The binder covered a patch of the YbaK/aminoacyl-tRNA synthetase-associated domain-containing protein made up of beta strands and the loops and helices around them. A loop rich in proline and phenylalanine lay at one end, an exposed phenylalanine near the middle, and several basic side chains toward the other end.

Target sequence: MDLKLEGYLKNHKIEYKIHIHPPFFTVIESNKIEKNIPGMHCKTLFMKDDKGNFYLIGMNADKRLNTKILREHLGIRKLHFASPSELNKELKIEPGSVSIFNLVNSTNKNIRLIIDEEVWQAKIVGFHPNINTETLEIKHKDLERYYNSLSLKKEILKI

Starting binder sequence: SEEEAIAEYKRQLRKLHRRMKYLITKVLKKSPYSRKALQDYAKYDYLSDYAYVANDNDDLSEESRNETLQTVQDHVDHLENVAKNQ

In silico complex, binder last:
Amino acid sequence: MDLKLEGYLKNHKIEYKIHIHPPFFTVIESNKIEKNIPGMHCKTLFMKDDKGNFYLIGMNADKRLNTKILREHLGIRKLHFASPSELNKELKIEPGSVSIFNLVNSTNKNIRLIIDEEVWQAKIVGFHPNINTETLEIKHKDLERYYNSLSLKKEILKI
Amino acid sequence: SEEEAIAEYKRQLRKLHRRMKYLITKVLKKSPYSRKALQDYAKYDYLSDYAYVANDNDDLSEESRNETLQTVQDHVDHLENVAKNQ
Repeated sequence: MDLKLEGYLKNHKIEYKIHIHPPFFTVIESNKIEKNIPGMHCKTLFMKDDKGNFYLIGMNADKRLNTKILREHLGIRKLHFASPSELNKELKIEPGSVSIFNLVNSTNKNIRLIIDEEVWQAKIVGFHPNINTETLEIKHKDLERYYNSLSLKKEILKI
Repeated sequence: SEEEAIAEYKRQLRKLHRRMKYLITKVLKKSPYSRKALQDYAKYDYLSDYAYVANDNDDLSEESRNETLQTVQDHVDHLENVAKNQ
């Protein structure tokens, strides 16, 4: 976890447990290590619409994003993944560093945070901070503190 | 026709996605925990979801379809080179 993120979480009194682990390689050995970390394992997706708006989406790692449901909820016609070049431009990261925590470093106020309702209802969630060998174990109250600390558009949706 | 162009795009994207998965698996068997392998896997993991969602999206413009194919092709080409040099 980088020092800026660590400082941000400390300054907002957001508590967590950090787990250091090998990367979760879904094509080889991924699921054995995941079972030893408490809570719902989550992933983050970075999407864009046809108007140039960006969406950072936190969801259950075992779930596939259904763009039809999400487009319907947001009232938008087209939604697709942001390219690696857009990740770099908008979030200053490489593809392996996508996380709901990227927003602490973002200069783009037009990025909307979306948290899946399933994730919001979980008592404990696990998110990568900005590296796929670390997982932050976060209680719901601390996820709520992080969510509330952000000044950008944000919402909780069933996706 | 536009329908034919979309169908060809989806076929090409599925082919590239399958090739990318094969190549990352090959790369990881030889060097599973090197910094380069971790970076290559992280990009694969993102692009796998990227390709999967793009394949299910009939509303992409020709420009967006071409960008999608090129984005996945670039990583396939990178992984081909990595696998060759192992």

This 86-residue minibinder laid its second helix across the patch, with the first and third helices reaching the edges. All structures and binding changes here were computed predictions, not measurements. Each round altered the parent, meaning the best design up to that point, and was compared with it.

## Round 1: Leu38 to His

Binder Leu38, in the second helix, rested against target Pro23 and Phe25. Changing it to His left predicted binding about the same. The histidine touched Pro23 and Phe24 and hydrogen-bonded to the Phe24 backbone, while its own backbone bonded to target Asn132. Contacts lost around the binder's first helix may have offset these gains, and the parent stayed.

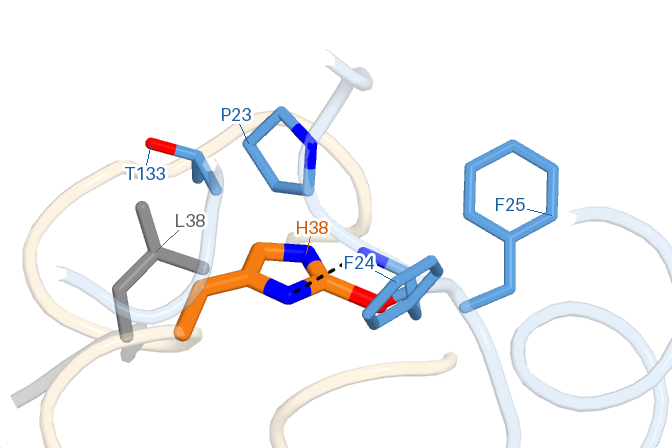
Leu38 to His, with the old side chain gray, the new one orange, and target Pro23, Phe24, Phe25 and Thr133 blue. Here and below, any dashes link polar atoms that lie close in one sampled model; the description keeps to bonds found in a majority of the models.

## Round 2: Leu60 to Ile

Leu60, in the binder loop before the third helix, lay against target His80. For predicted binding, Ile was inconsequential and was not kept. It met the same histidine, suggesting that the branching of this hydrophobic side chain mattered little.

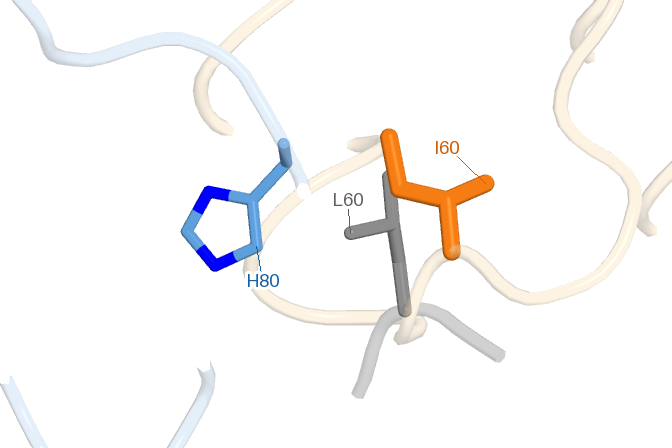
Leu60 to Ile beside target His80.

## Round 3: Tyr46 to Arg, Asp49 to Ser, Tyr50 to Glu

These residues of the binder's second helix all touched target Phe81. Tyr46 also met target Leu87, Pro95 and Val98 and hydrogen-bonded to the Ala82 backbone, Asp49 formed a salt bridge with target Lys43, and Tyr50 reached Ser83. With the substitutions present, the predicted hold loosened, and they were dropped. The variant could not be placed reliably. Replacing aromatic rings with charges and removing the salt bridge could each have contributed.

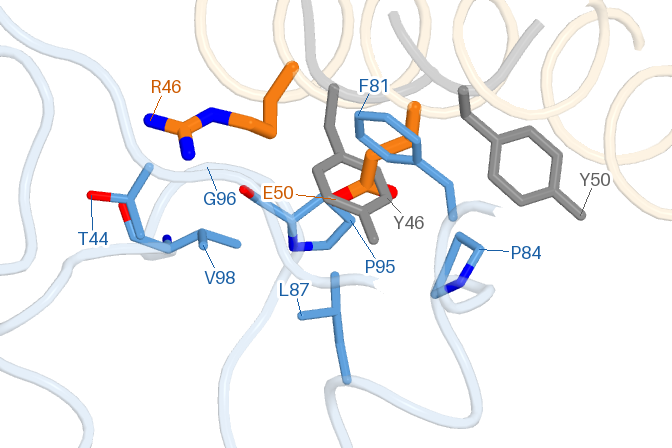
Tyr46 to Arg and Tyr50 to Glu, overlaid on the parent's pose near target Phe81, Leu87, Pro95 and Val98.

## Round 4: Leu28 to Tyr

Leu28, in the binder's first helix, contacted target Phe25 and Ile28. Tyr brought no appreciable change in computed binding, so the parent remained. The new ring found no lasting partner, and binder Tyr41 lost its hydrogen bonds to target Thr26, which suggested that these edge contacts were dispensable.

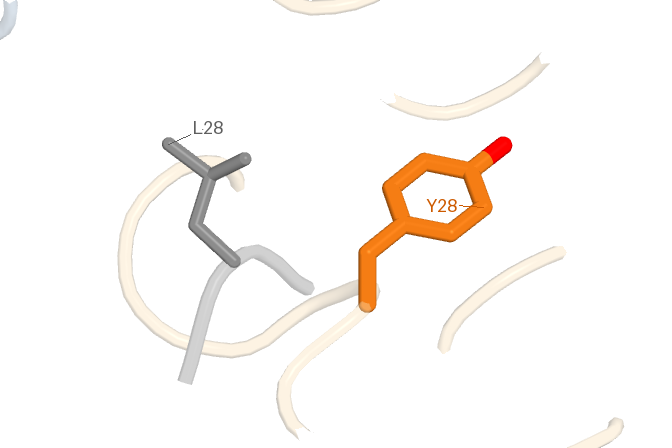
Leu28 to Tyr, with the parent overlaid on the new pose and no target residue near enough to draw.

## Round 5: Asp49 to Trp

Binder Asp49 paired with target Lys43 and touched Phe81. Trp was predicted to harm binding and was discarded. No dependable binding arrangement emerged, plausibly because a bulky neutral ring both removed the charge pairing and crowded the middle of the interface.

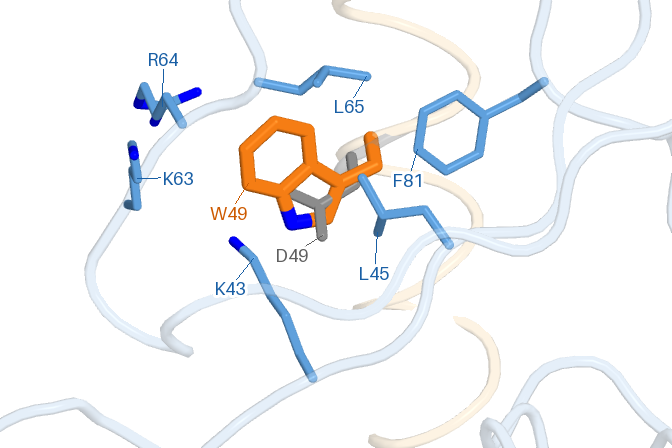
Asp49 to Trp among target Lys43, Leu45, Arg64 and Phe81.

## Round 6: Thr25 to Val

Thr25, in the binder's first helix, only grazed target Val27 and Ile28. With Val there, the modelled grip held steady, and the parent was retained. The valine settled against Val27, a reasonable hydrophobic match but apparently too peripheral to matter.

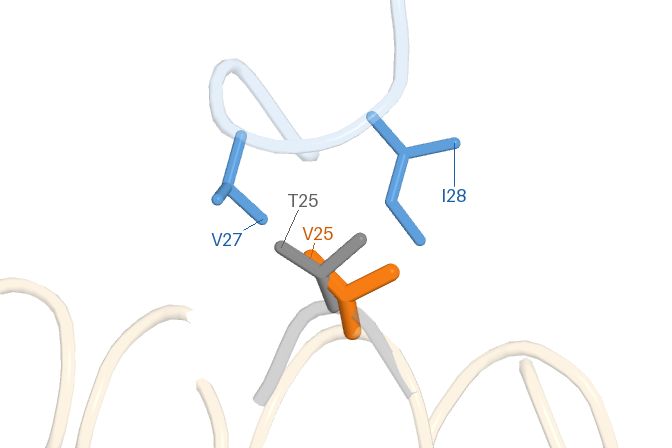
Thr25 to Val near target Val27 and Ile28.

## Round 7: Leu28 to Phe

Binder Leu28, still against target Phe25 and Ile28, was now replaced by Phe. Predicted binding was essentially unchanged, and Leu stayed. The ring reached target Pro23 and Phe25, yet did no better than the disengaged tyrosine of round 4, so this position seemed to contribute little.

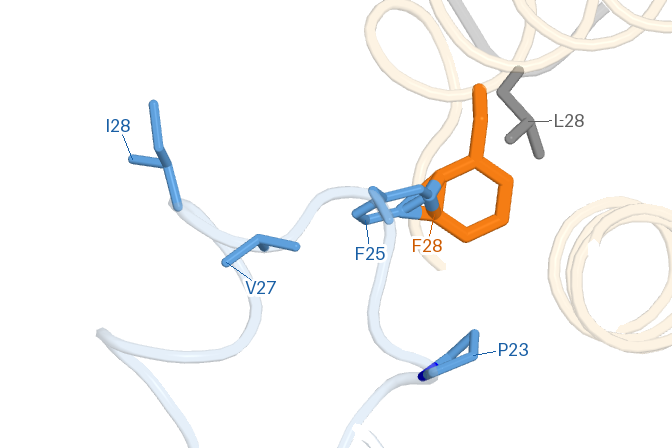
Leu28 to Phe with target Pro23, Phe25, Val27 and Ile28.

## Round 8: Tyr50 to Phe, Tyr52 to Asp, Asp59 to Pro

Binder Tyr50 touched target Phe81 and Ser83, Tyr52 leaned on and hydrogen-bonded to target Arg64, and the loop residue Asp59 brushed target Arg77 and Lys78. Together the substitutions were neutral for predicted binding and were not adopted. Phe50 kept the Phe81 contact, Asp52 stayed against Arg64, and the Pro59 backbone bonded to Lys78. Binder Asp56 gained a salt bridge to Arg64, but the rearranged contacts were apparently an even trade.

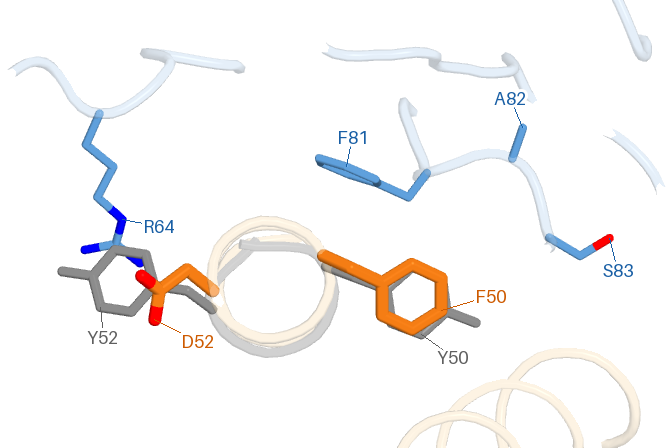
Tyr50 to Phe and Tyr52 to Asp beside target Arg64, Phe81, Ala82 and Ser83.

## Round 9: Val53 to His

Val53, in the binder's second helix, sat against target Phe81. With His in its place, the expected hold stayed much the same, as did the choice of parent. The imidazole also met Phe81, suggesting room for a larger residue, although binder Tyr41 lost its packing against target Phe24 and Phe25.

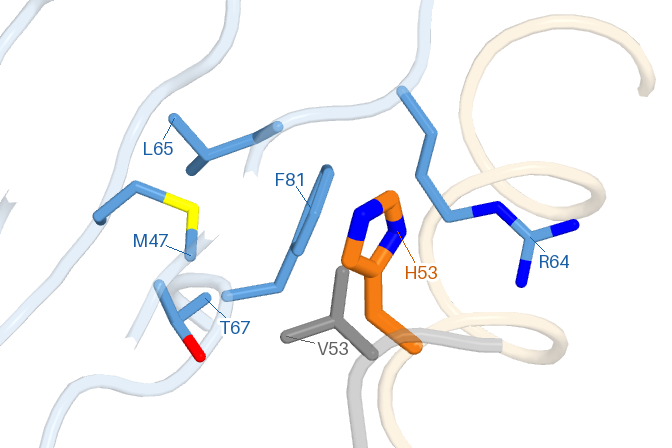
Val53 to His near target Met47, Arg64, Leu65, Thr67 and Phe81.

## Round 10: Tyr52 to Trp

Binder Tyr52 lay along target Arg64 and hydrogen-bonded to it. The computed effect of Trp on binding was negligible, so Tyr remained. The indole preserved the packing without the hydrogen bond, implying that the bond was not essential.

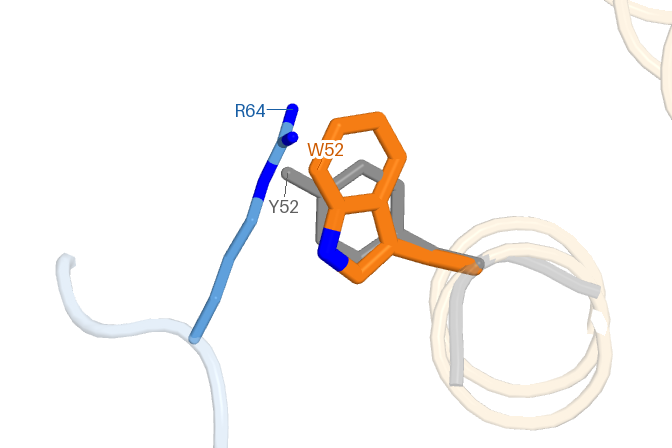
Tyr52 to Trp alongside target Arg64.

## Round 11: Lys21 to Trp

Lys21, in the binder's first helix, touched target Val27. Trp was beneficial for predicted binding, and this variant became the parent. The tryptophan had no persistent contact with the target. Binder Ala42 gained a contact with target Asn132 while some edge contacts disappeared, none of which clearly explained the improvement.

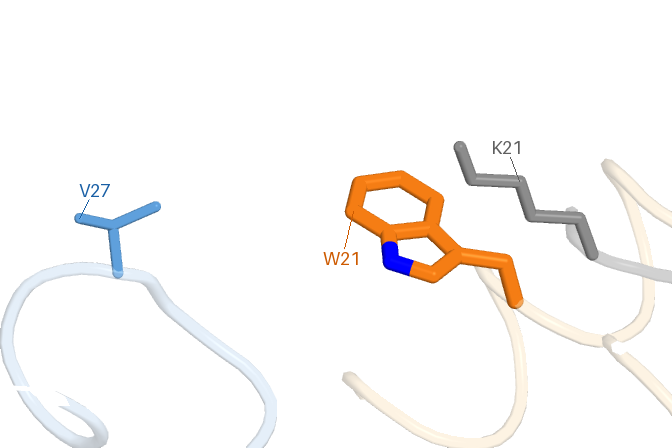
Lys21 to Trp near target Val27.

## Round 12: Tyr33 to Val, Tyr41 to Phe, Asp59 to Asn

In the new parent, the loop residue Tyr33 touched target Pro22, Tyr41 met target Phe24 and Phe25 and hydrogen-bonded to the Phe24 backbone, and Asp59 contacted target Lys78. With these substitutions, the predicted grip weakened, and the set was rejected. Val33 merely skimmed Pro23, Phe41 retained only Phe25, and Asn59 still met Lys78. Reduced contact with the target's aromatic loop was a plausible cause, though no substitution was tested alone.

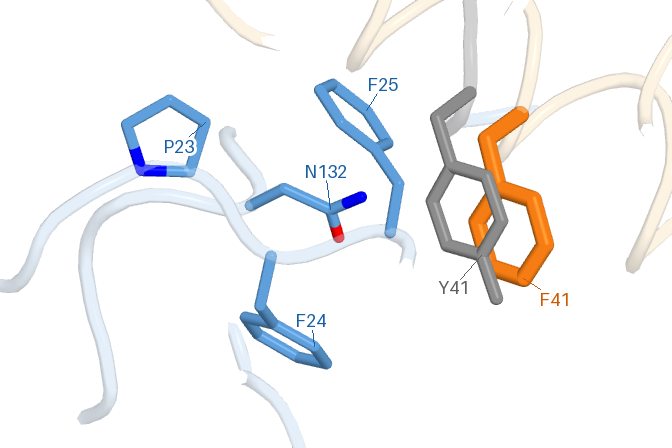
Tyr41 to Phe with target Pro23, Phe24, Phe25 and Asn132.

## Round 13: Leu38 to His, Tyr52 to Asn, Ser64 to Ile

Binder Leu38 now touched target Pro23 and Thr133, Tyr52 rested on target Arg64, and Ser64, in the third helix, had no stable target partner. Predicted binding showed a large increase, and all three substitutions joined Trp21 in the parent.

His38 met Pro23 and Phe24, Asn52 stayed on Arg64, and Ile64 reached target His80. Salt bridges also formed from binder Asp56 to target Arg64 and from binder Asp59 to target Arg71. The added hydrophobic contact and charge pairing could explain the gain. His38 alone had been neutral in an earlier parent, but the credit here belonged to the combination.

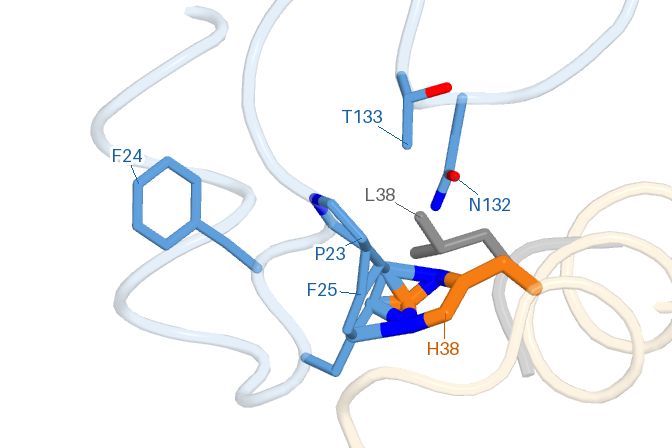
Leu38 to His among target Pro23, Phe24, Phe25, Asn132 and Thr133.

## Round 14: His38 to Phe, Tyr41 to Asn, Ile64 to Met

Binder His38 lay against target Pro23 and Phe24, Tyr41 by now only brushed target Asn132, and Ile64 contacted target His80. The set was very harmful to modelled binding and was dropped. The binder shifted, with Phe38 meeting target His21 through Pro23, Ser30 and Thr133, Asn41 touching Val27, and Met64 remaining on His80. The salt bridge to target Arg71 was lost, so accommodating the new side chains may have disturbed the fit across the site.

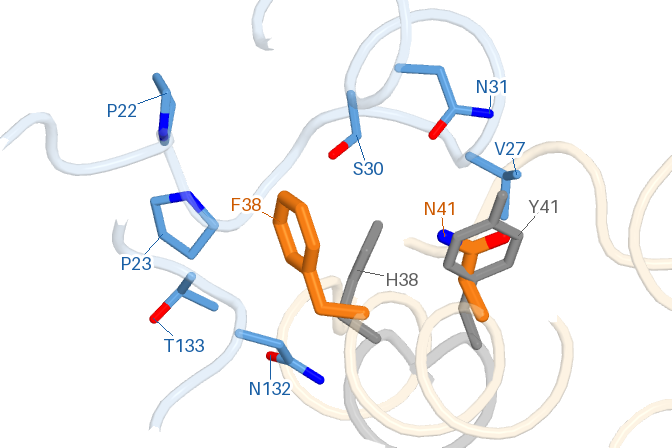
His38 to Phe and Tyr41 to Asn near target Pro22, Pro23, Val27, Ser30 and Thr133.

## Round 15: Tyr46 to His

Binder Tyr46 nestled among target Phe81, Pro95 and Val98, hydrogen-bonding in this parent to the backbone of target Phe46. With His present, the predicted hold loosened greatly, and Tyr was kept. The complex had no well-defined arrangement. A shorter, more polar ring probably could neither fill the hydrophobic pocket nor reach that backbone.

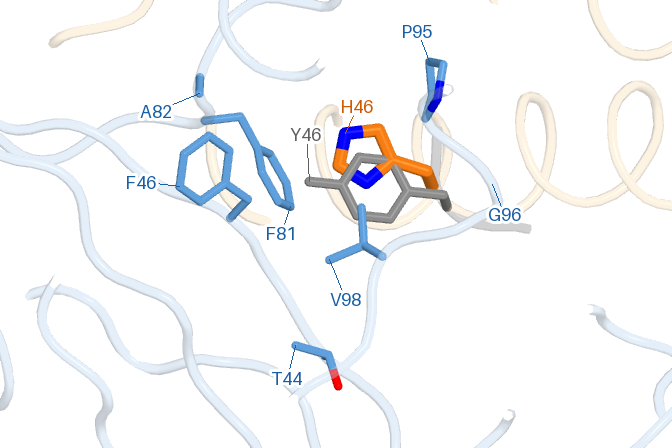
Tyr46 to His surrounded by target Phe46, Phe81, Pro95 and Val98.

## Round 16: Lys43 to Val, Asn52 to Gln, Asn57 to Phe

Binder Lys43 touched target Pro95, Asn52 met target Arg64, and the loop residue Asn57 hydrogen-bonded to the backbone of target Leu79. Computed binding decreased sharply, leaving the parent in place. The variant's position was too uncertain to assign contacts. A phenylalanine side chain cannot make the bond to Leu79, which was one possible cause, but the other substitutions could also have contributed.

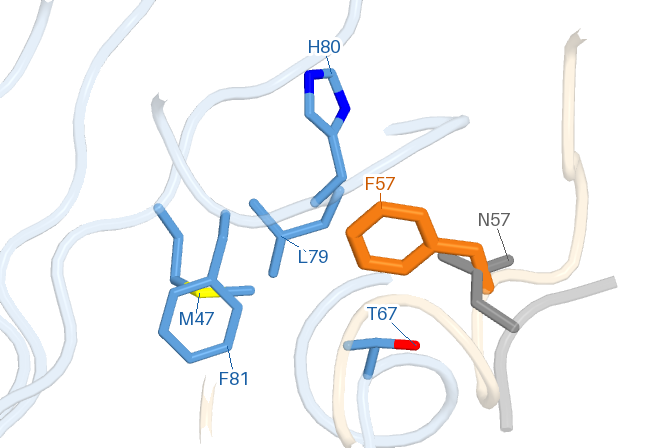
Asn57 to Phe, overlaid on the parent's pose near target Met47, Thr67, Leu79, His80 and Phe81.

## Round 17: Ala42 to Ser

Ala42, in the binder's second helix, sat against target Gly96. Ser was strongly detrimental to predicted binding and was not kept. It still touched Gly96 and added a hydrogen bond to target Asn132, but binder Tyr33 lost target Phe25 and Asp59 lost its salt bridge to target Arg71. In this close approach, accommodating a hydroxyl may have cost more than the bond returned.

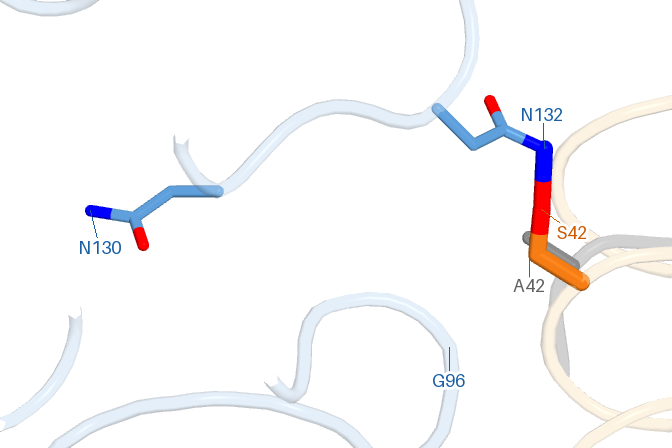
Ala42 to Ser beside target Gly96, Asn130 and Asn132.

## The best design and what the target favored

The best design came from round 13 and carried Lys21 to Trp, Leu38 to His, Tyr52 to Asn and Ser64 to Ile. It was predicted to bind far better than the start, with a confidently modelled interface.

Final binder sequence: SEEEAIAEYKRQLRKLHRRMWYLITKVLKKSPYSRKAHQDYAKYDYLSDYANVANDNDDLSEEIRNETLQTVQDHVDHLENVAKNQ

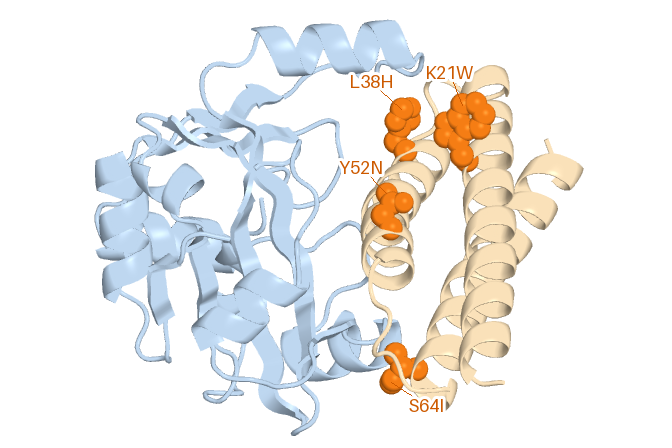
The final complex, with the target pale blue, the binder pale orange, and side chains that differ from the start as orange spheres.

The predictions favored an interface built on the binder's second helix: a small nonpolar Ala42 against target Gly96, Tyr46 among target Phe81, Pro95 and Val98, and an acidic Asp49 facing target Lys43. Ser, His and Trp at those respective positions each weakened predicted binding on their own.

Around that core, the favored design placed hydrophobic Leu60 and Ile64 on target His80, Asn57 at the target Leu79 backbone, acidic Asp56 and Asp59 opposite target Arg64 and Arg71, and His38 against the aromatic loop. Support for these came mostly from contacts and combined substitutions. Trp21 helped for reasons that remained unclear, while binder positions 25, 28, 50, 52 and 53 tolerated some variety. Overall, the predictions favored keeping the core's shape and charge pairing while extending contact around it, and avoiding extra bulk or polarity where the fit was already close.